# Antibody Fv changes against a MerR-type helix-turn-helix protein

The binder covers a mostly helical surface of an HTH MerR-type domain-containing protein from Actinomycetes. This surface takes in an early helix and the loop after it, an acidic middle stretch, and a later helix that mixes charged and nonpolar side chains. All structures and effects described here are computed predictions, and none has been confirmed by experiment.

Target sequence: MRIGELAQATGTSTRALRHYEQSGLLTSRREANGYRTYDPERSVVRVRNIRQLLDVGLTLEDVQDFAPCLDGDVLAAVPSESKLRIARDRLSVLNARIAAQTEARDRLARALEEAEAAGGAA

Starting Fv: VH: QVQLQQPGAELVKPGASVKLSCKASGYTFTNQFMNWVKQRPGQGLEWIGNIFPYNGTINYNERFKSKATLTVDTSSSTAYMQLSSLTSDDSAVYYCARRENGTEPLYYWGQGTLVTVSA VL: EIVMTQAAPSVPVTPGESVSISCRSSKSHLEDPEAYFLYWFLQRPGQSPQLLIYREILRASGVPDRFSGSGSGTAFTLRISRVEAEDVGVYYCLQSYASLLTFGAGTKLELK

Backbone model:
């Protein structure tokens, strides 16, 4: 199947699938006409597993450690201490980003209030 | 304990080729990208490319695509970079670097190989 | 293609002062948060680069807490409080985007 068909079959985008391929998590075969094709059964399983790991908070760099496991049931195993540490690190980054966005929103809200008060006086 | 061993120096003539090695130990070689980085004397770092030994995935910086060729020998846990058609612009230190297990990217660096292109 | 810009080629500092080093990306890391990461490295004279900060804000093992990373989107900052003589060197930001890497040009930290 071609990249567009794989994206549709897995509910992903072609941009995401190219990122998976660059990250060594997904492979294709070059056809004689130069197009890339993907094994339909194997590639759907691998993309689904990659998405599951990303959905639990891992990054593509983290998922590279699971590359040998992506053809099977990647979430069946009990989480190791290293997997828990990865999740904690990711949570710390997310919390910092939320705090920064909250601060930016609050600054915008104050600036808007000030501008509306000044404009109202005119 | 992860170690990346590189030869200290290579002296080569213009127009020749050189093959640089990076021997890895202390981890499962196939599960980590190996990255290559160039640094000319007194200048900044440039990423050349990387290779994933697990399945042979290779990414190149477009600037180096016609200059560098990345390979691996999994039986000896060694990554290689061949530089072709050498000029004085290729005189630099070349590092290999890889991710720490878990979360810390590019934590392990080789000591670098100084390539000198001289007539 | 992503371009990483460190506008200041050097920053002079007096020991004990705090300093900030800036890095700007041509692409917002918020567009692809699972694939885009920003790192900071220090290269001391004659040494290999040393990882300082990864994933924008996390300190690498063995890095003192006077180093901190901040920023999001396209603008990132490395802050060094109470600069010491051992902090002299060149600081690089690095972007990783789906395993493709791009370094900034570097900012040299110099003692006055």
């Amino acid at each position: 199947m071609r990249i567009g068909e794989l994206a549709q079959a897995t509910g992903t985008s072609t941009r995401a699938l190219r990122h998976y391929e660059q990250s060594g998590l997904l492979t294709s075969r070059r056809e004689a006409n130069g197009y890339r094709t993907y094994d339909p059964e194997r590639s759907v399983v691998r993309v689904r597993n990659i998405r599951q790991l990303l959905d639990v908070g891992l990054t593509l760099e983290d998922v590279q450690d699971f590359a040998p496991c992506l053809d099977g049931d990647v979430l069946a195993a009990v989480p190791s201490e290293s997997k828990l540490r990865i999740a904690r690190d990711r949570l710390s980054v997310l919390n910092a980003r939320i705090a920064a966005q909250t601060e930016a929103r609050d600054r915008l809200a104050r600036a808007l209030e000030e501008a509306e008060a000044a404009g109202g006086a005119a | 304990q992860v170690q990346l061993q590189q030869p200290g120096a290579e002296l080569v003539k213009p127009g020749a080729s050189v093959k640089l090695s990076c021997k890895a130990s202390g981890y499962t070689f196939t599960n980590q990208f190996m990255n290559w980085v160039k640094q000319r004397p007194g200048q900044g770092l440039e990423w050349i490319g990387n290779i994933f030994p697990y399945n042979g995935t290779i990414n190149y910086n477009e600037r180096f695509k016609s200059k560098a060729t990345l390979t691996v020998d999994t039986s000896s846990s060694t990554a290689y970079m061949q530089l072709s058609s050498l000029t004085s612009d290729d005189s630099a230190v070349y590092y290999c670097a890889r991710r720490e297990n878990g979360t810390e990217p590019l934590y392990y660096w080789g000591q670098g190989t100084l390539v000198t292109v001289s007539a | 293609e992503i371009v990483m810009t460190q506008a200041a080629p050097s920053v002079p500092v007096t020991p004990g002062e705090s300093v900030s080093i800036s890095c700007r990306s041509s692409k917002s890391h918020l567009e692809d948060p699972e694939a885009y990461f920003l790192y900071w490295f220090l290269q001391r004279p004659g040494q290999s680069p040393q990882l300082l900060i990864y994933r924008e804000i996390l300190r690498a093992s063995g890095v003192p807490d006077r180093f901190s990373g901040s920023g999001s989107g396209t603008a990132f900052t490395l802050r060094i409080s109470r600069v010491e003589a051992e902090d002299v060197g060149v600081y690089y930001c690095l972007q990783s985007y789906a395993s493709l890497l791009t370094f900034g040009a570097g900012t040299k930290l110099e003692l006055k």

Numbering runs sequentially along each chain, without an antibody numbering scheme. Binder residues are marked heavy or light. Each mutant is built on and compared with the parent sequence, the best design up to that point.

## 1. Light A35R + light A98S + light S99R

Together, light A35R + A98S + S99R are predicted to destabilize the complex, and the parent sequence stays.

Light Ala35 only grazes target His19 and Leu60. Arginine packs against both but brings its positive charge near target Arg15, a possible source of repulsion. Light Ser98 hydrogen-bonds to target His19, while light Tyr97 loses its own bond to that residue. Light Arg99 keeps the serine's hydrogen bond to target Gln64 and adds packing, but heavy Arg99 loses its salt bridge to target Asp62. The added bulk may displace useful contacts, though no single change can be blamed.

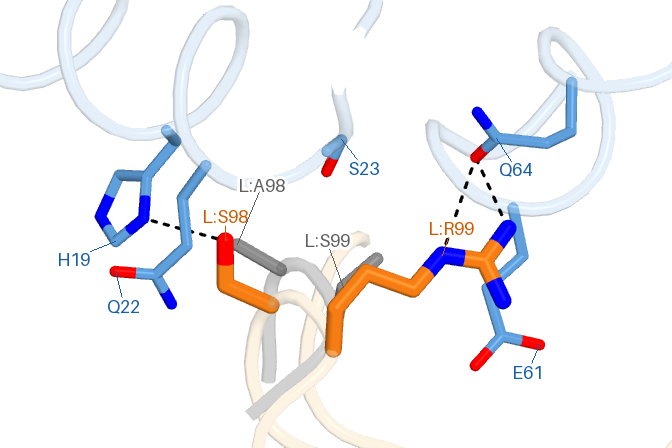
Light S99R and A98S near target His19, Gln22, Glu61 and Gln64, with old side chains in gray, new ones in orange and target residues in blue. Dashes in these pictures mark polar contacts in a single prediction; some don't hold up in repeat predictions, and the text doesn't count them.

## 2. Heavy Y54W

Heavy Y54W leaves predicted stability about the same and is not kept.

In CDR-H2, tryptophan rests on target Ala67 and Pro68 just as tyrosine does, so the larger ring finds no new partner. Elsewhere, heavy Asn55 loses contact with target Thr27, and heavy Thr103 loses its packing on target Ile86 and its hydrogen bond to target Asp89, at no evident net cost.

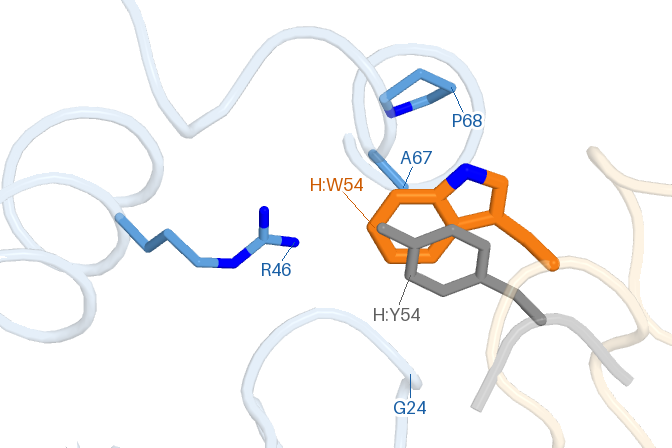
Heavy Y54W beside target Ala67 and Pro68.

## 3. Heavy N59H + heavy R99N + light E56D

The mutant with heavy N59H + heavy R99N + light E56D is expected to be a much weaker binder and is dropped.

No reliable pose emerges, so only the parent's contacts can be read. Heavy Asn59 hydrogen-bonds to the backbone of target Gln22, heavy Arg99 forms salt bridges with target Asp62 and Asp65, and light Glu56 pairs with target Arg97. Removing a positive charge from the acidic stretch is a plausible cause, but so is shortening the glutamate or replacing the amide with a ring.

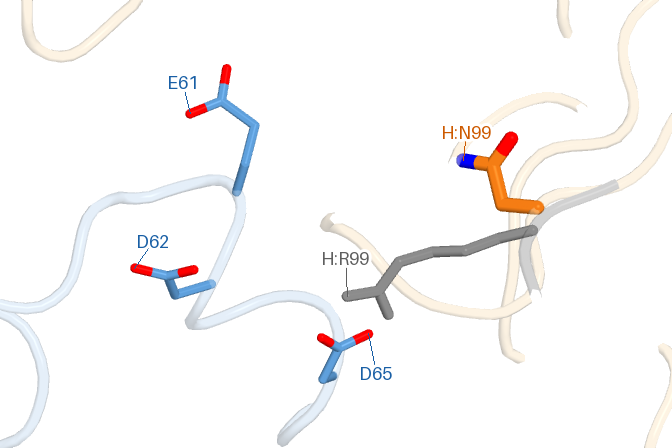
Heavy R99N with target Glu61, Asp62 and Asp65.

## 4. Light H29R + light R55N + light A98V

With light H29R + R55N + A98V, the Fv is expected to be a stronger binder, and this mutant becomes the parent sequence.

Light Val98 in CDR-L3 keeps alanine's packing on target His19 and its backbone hydrogen bond to target Gln22, and now packs on Gln22 too. Heavy Arg99 gains a salt bridge to target Glu61. The other changes look unhelpful: light Arg29 trades a hydrogen bond with target Arg97 for a like-charge approach, and light Asn55 gives up arginine's bonds to target Thr59 and Asp62. The contacts do not clearly explain the gain.

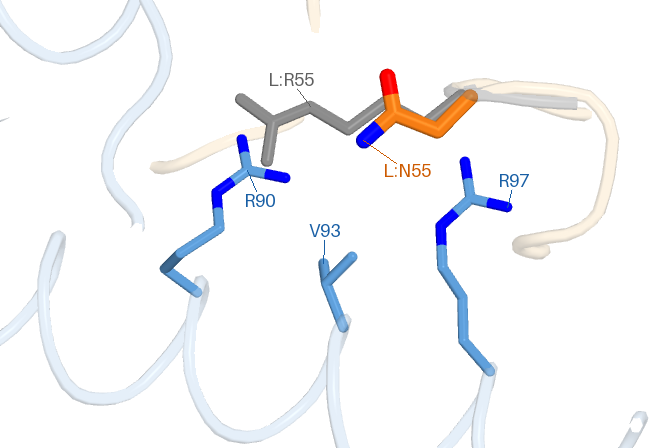
Light R55N near target Arg90, Val93 and Arg97, with the old binder overlaid on the new pose.

## 5. Heavy F29S + heavy T103E + light N55R

Heavy F29S + heavy T103E + light N55R is predicted to stabilize the complex, and all three changes carry forward.

Restoring light Arg55 in CDR-L2 replaces glancing contacts with a hydrogen bond to target Thr59 and salt bridges to target Glu61 and Asp62, a natural match for this acidic stretch. Heavy position 29 has no persistent target contact before or after, and heavy Glu103 loses threonine's packing on target Asp89.

The heavy loops also shift their contacts. Heavy Asn31 now bonds to the backbone of target Gln64 and Asp65, and the heavy Gly102 backbone to Asp65, while heavy Arg99 lets go of target Glu61. The restored arginine may contribute, but it is not tested alone.

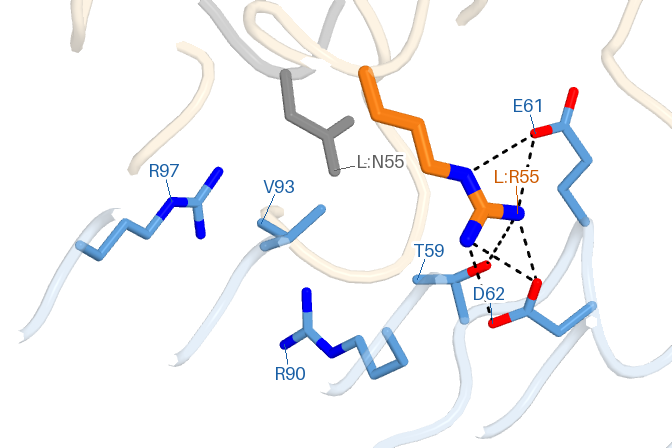
Light N55R with target Thr59, Glu61, Asp62 and Arg90.

## 6. Heavy F33Y

Heavy F33Y is expected to give a weaker binder, so phenylalanine stays.

Both rings pack on target Ser23 and Gln64 from CDR-H1, and tyrosine adds a hydrogen bond to the backbone of target Gln22. The hydroxyl may crowd the site, or cost more to strip of water than its bond repays. An extra hydrogen bond is not automatically a gain.

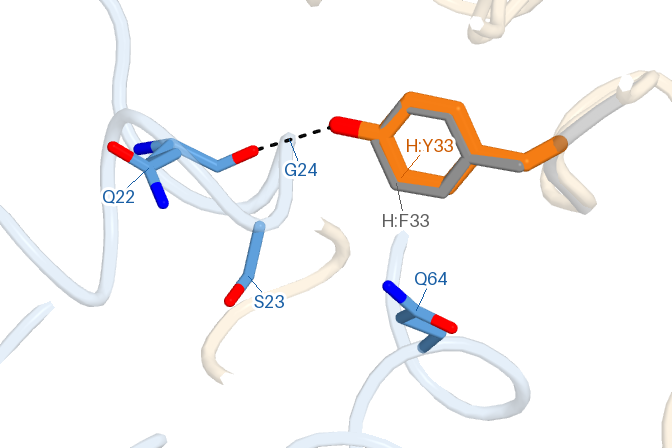
Heavy F33Y among target Gln22, Ser23 and Gln64.

## 7. Heavy N59S + light Y97V + light S99D

A large destabilization is predicted for heavy N59S + light Y97V + light S99D, and the parent sequence is retained.

The mutant has no dependable pose. In the parent, heavy Asn59 hydrogen-bonds to the backbone of target Gln22, light Tyr97 to target Arg15 and His19, and light Ser99 to target Gln64. Serine may be too short, valine has no polar group, and aspartate brings negative charge toward the acidic stretch. Their separate costs are unknown.

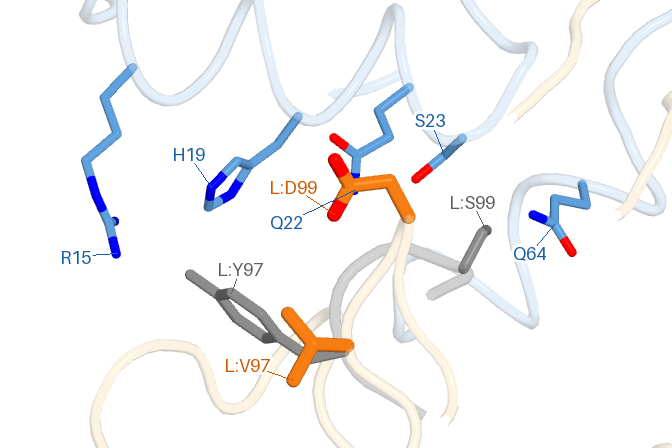
Light S99D and Y97V near target Arg15, His19 and Gln64, with the mutant overlaid on the earlier design's pose.

## 8. Heavy Y54M + heavy N101F + light R55F

Combining heavy Y54M + heavy N101F + light R55F is predicted to destabilize the complex, so none is kept.

Heavy Met54 keeps contact with target Pro68 and adds Ala67. Heavy Phe101 extends asparagine's packing on target Asp65 to Ser82 and Lys83. Light Phe55 lies against target Val93 but loses arginine's bonds to target Thr59, Glu61 and Asp62, and heavy Asn31 loses its bond to the target Asp65 backbone. Nonpolar packing may be a poor trade for these polar contacts, although mutant 4 shows that losing light Arg55 can be tolerated in another combination.

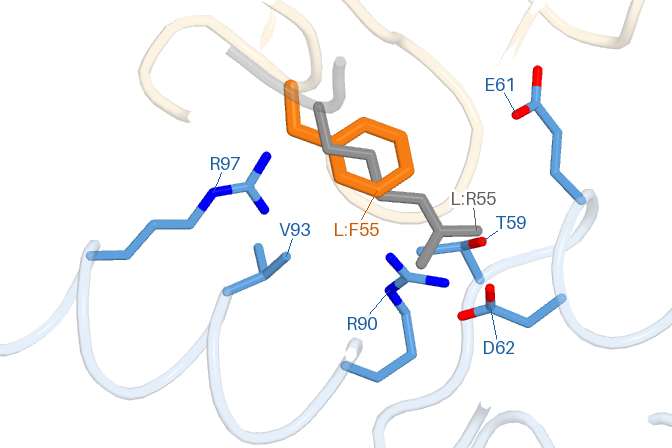
Light R55F with target Thr59, Glu61, Asp62 and Val93.

## 9. Heavy F33G

Heavy F33G alone is expected to make a far weaker binder and is discarded.

Glycine loses the ring's packing on target Ser23 and Gln64. Neighbors rearrange, with heavy Phe52 picking up target Ser23 and leaving Ala67, and heavy Asn31 losing contacts with target Asp65 and Pro68. Taken with F33Y, this suggests that the site needs filling and that a plain aromatic ring suits it.

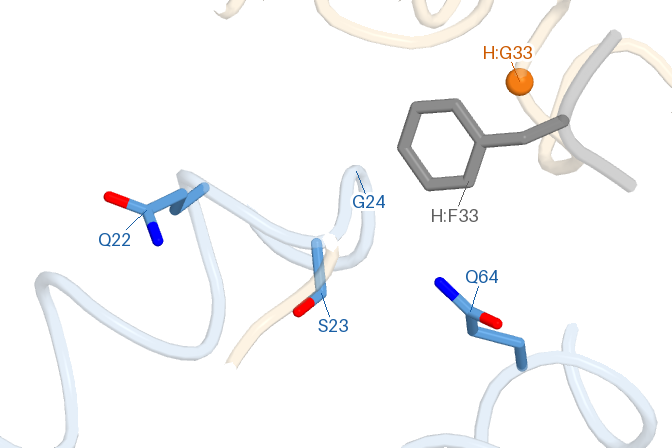
Heavy F33G beside target Ser23, Gly24 and Gln64.

## 10. Light F37E

Light F37E is predicted to stabilize the complex and enters the parent sequence.

Like phenylalanine, the CDR-L1 glutamate packs on target Thr59 and Glu61, but it also hydrogen-bonds to Thr59 and forms a salt bridge with target Arg90. Light Arg55 gives up its bonds to target Thr59 and Glu61 and packs on target Asp89. Since this is the only change, the gain belongs to it. The new polar contacts apparently outweigh the closeness of the negatively charged target Glu61 and Asp62.

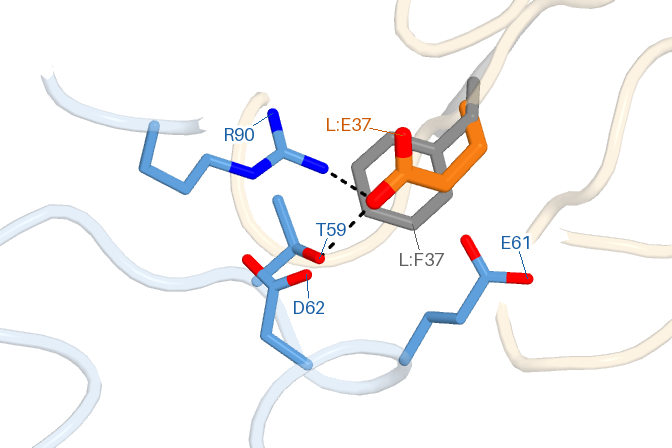
Light F37E with target Thr59, Glu61, Asp62 and Arg90.

## 11. Heavy E100Q

Heavy E100Q is predicted to be about neutral, and the parent sequence stands.

Neither side chain at this CDR-H3 position holds a lasting contact with the target, which probably explains why removing the charge matters so little.

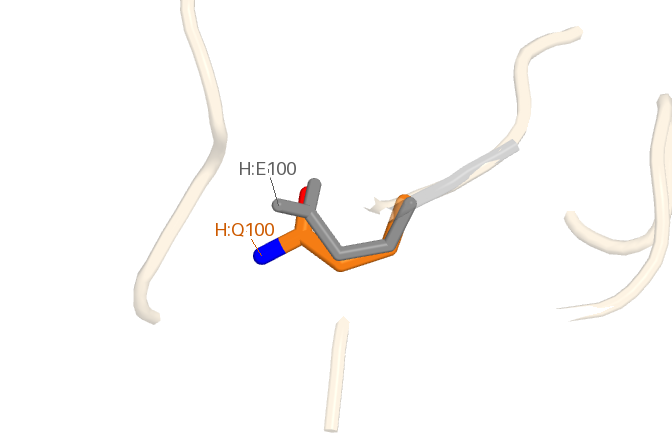
Heavy E100Q, with no target residue near enough to draw.

## 12. Heavy T57R + light D32N + light L58V

A weaker binder is expected from heavy T57R + light D32N + light L58V, which is set aside.

Heavy Arg57 packs on target Gln22, whereas threonine sits against Gly24. Light Asn32 exchanges a salt bridge with target Arg15 for a hydrogen bond to His19. Light Val58 keeps contact with target Asp89 but falls short of Val93, and light Arg55 also loses Val93. Both the lost charge pair and the thinner packing on the later helix could contribute.

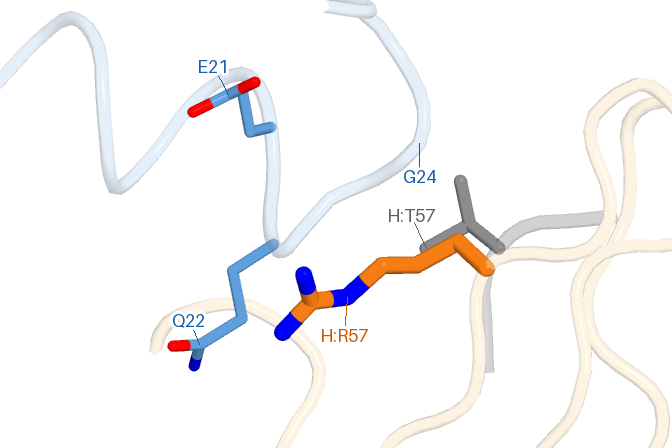
Heavy T57R near target Glu21, Gln22 and Gly24.

## 13. Heavy S29F + heavy E103D + light V98A

Predicted stability barely moves with heavy S29F + heavy E103D + light V98A, so the parent sequence remains.

Heavy position 29 still lacks a steady contact, and heavy Asp103 loses only a faint touch on target Arg85. Light Ala98 stops packing on target Gln22 but keeps its backbone bond. Heavy Arg99 switches its salt bridge from target Asp65 to Glu61. Unless opposing effects cancel, heavy Ser29 and light Val98 matter little here, despite arriving in favorable mutants.

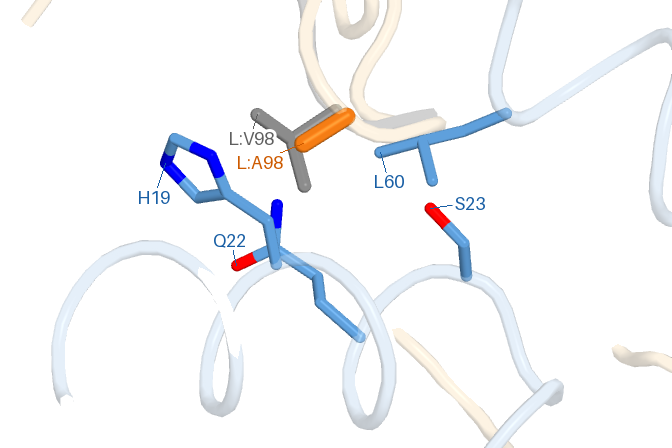
Light V98A beside target His19 and Gln22.

## 14. Heavy Y54F + heavy N55T + light Y97H

The mutant carrying heavy Y54F + heavy N55T + light Y97H is expected to bind about as well as the parent sequence and is not adopted.

Heavy Phe54 covers target Ala67 as well as Pro68. Heavy Thr55 preserves asparagine's hydrogen bond to the target Gly24 backbone and its packing on Thr27. Light His97 loses tyrosine's bond to target Arg15 and only brushes Gln22. That bond may be dispensable, or the added heavy-chain packing may offset its loss.

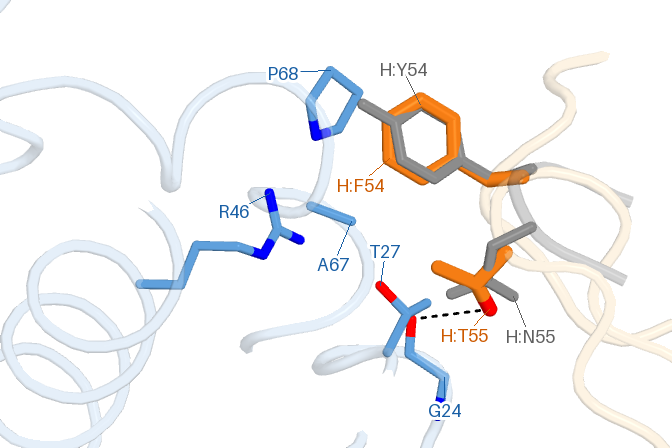
Heavy N55T and Y54F near target Gly24, Thr27, Ala67 and Pro68.

## 15. Heavy L106F

Heavy L106F has essentially no predicted effect on the complex and is not kept.

Neither leucine nor phenylalanine at this CDR-H3 position stays in contact with the target, so the larger side chain appears to add nothing to the interface.

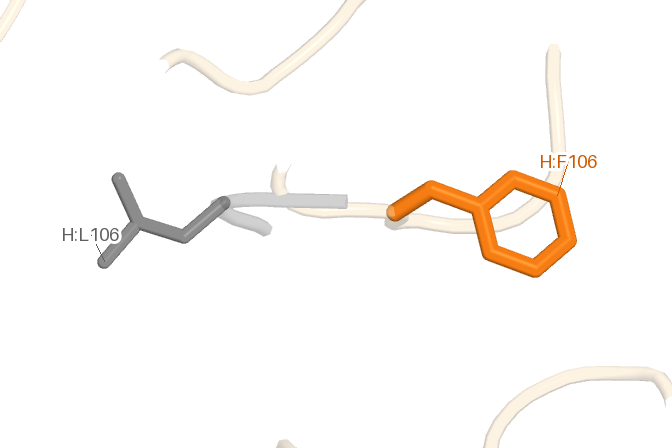
Heavy L106F, with the old binder overlaid on the new pose and no target residue near enough to draw.

## The final design

The best design is mutant 10, which differs from the start by heavy F29S + T103E and light H29R + F37E + A98V. It is expected to be a much stronger binder than the starting Fv, and its interface is predicted with confidence.

Final Fv: VH: QVQLQQPGAELVKPGASVKLSCKASGYTSTNQFMNWVKQRPGQGLEWIGNIFPYNGTINYNERFKSKATLTVDTSSSTAYMQLSSLTSDDSAVYYCARRENGEEPLYYWGQGTLVTVSA VL: EIVMTQAAPSVPVTPGESVSISCRSSKSRLEDPEAYELYWFLQRPGQSPQLLIYREILRASGVPDRFSGSGSGTAFTLRISRVEAEDVGVYYCLQSYVSLLTFGAGTKLELK

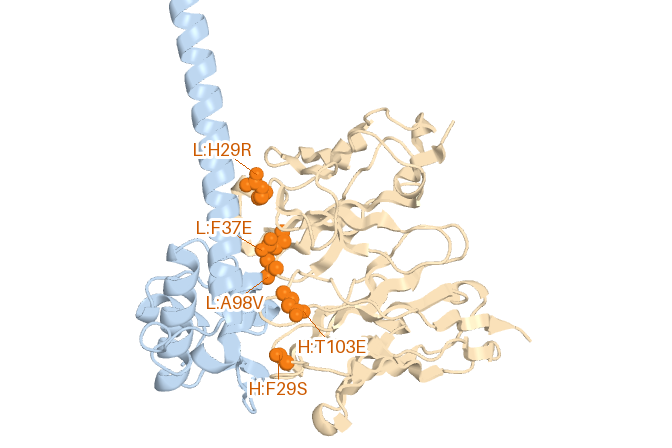
The final complex, with the target in pale blue, the binder in pale orange and side chains that differ from the start as orange spheres.

## What the target wants from a binder

The clearest evidence comes from single changes. The predictions favor phenylalanine at heavy 33, against target Ser23 and Gln64, over both tyrosine and glycine. At light 37 they favor glutamate, which reaches target Thr59 and Arg90, over phenylalanine.

Combined changes give less certain support for matched charges: heavy Arg99 and light Arg55 facing the target's acidic residues, light Asp32 facing target Arg15, and light Glu56 facing target Arg97. They also favor keeping heavy Asn59 on the target Gln22 backbone, a small neutral hydrogen-bonding residue such as serine at light 99, and leucine at light 58 to reach target Val93.

Heavy 54 accepts different aromatic rings over target Pro68, and the changes tried at heavy 100 and 106 make little predicted difference. The modelled outcomes argue against emptying the heavy 33 site and, more tentatively, against crowding arginines into light 35 and 99 or trading charge pairs for nonpolar bulk.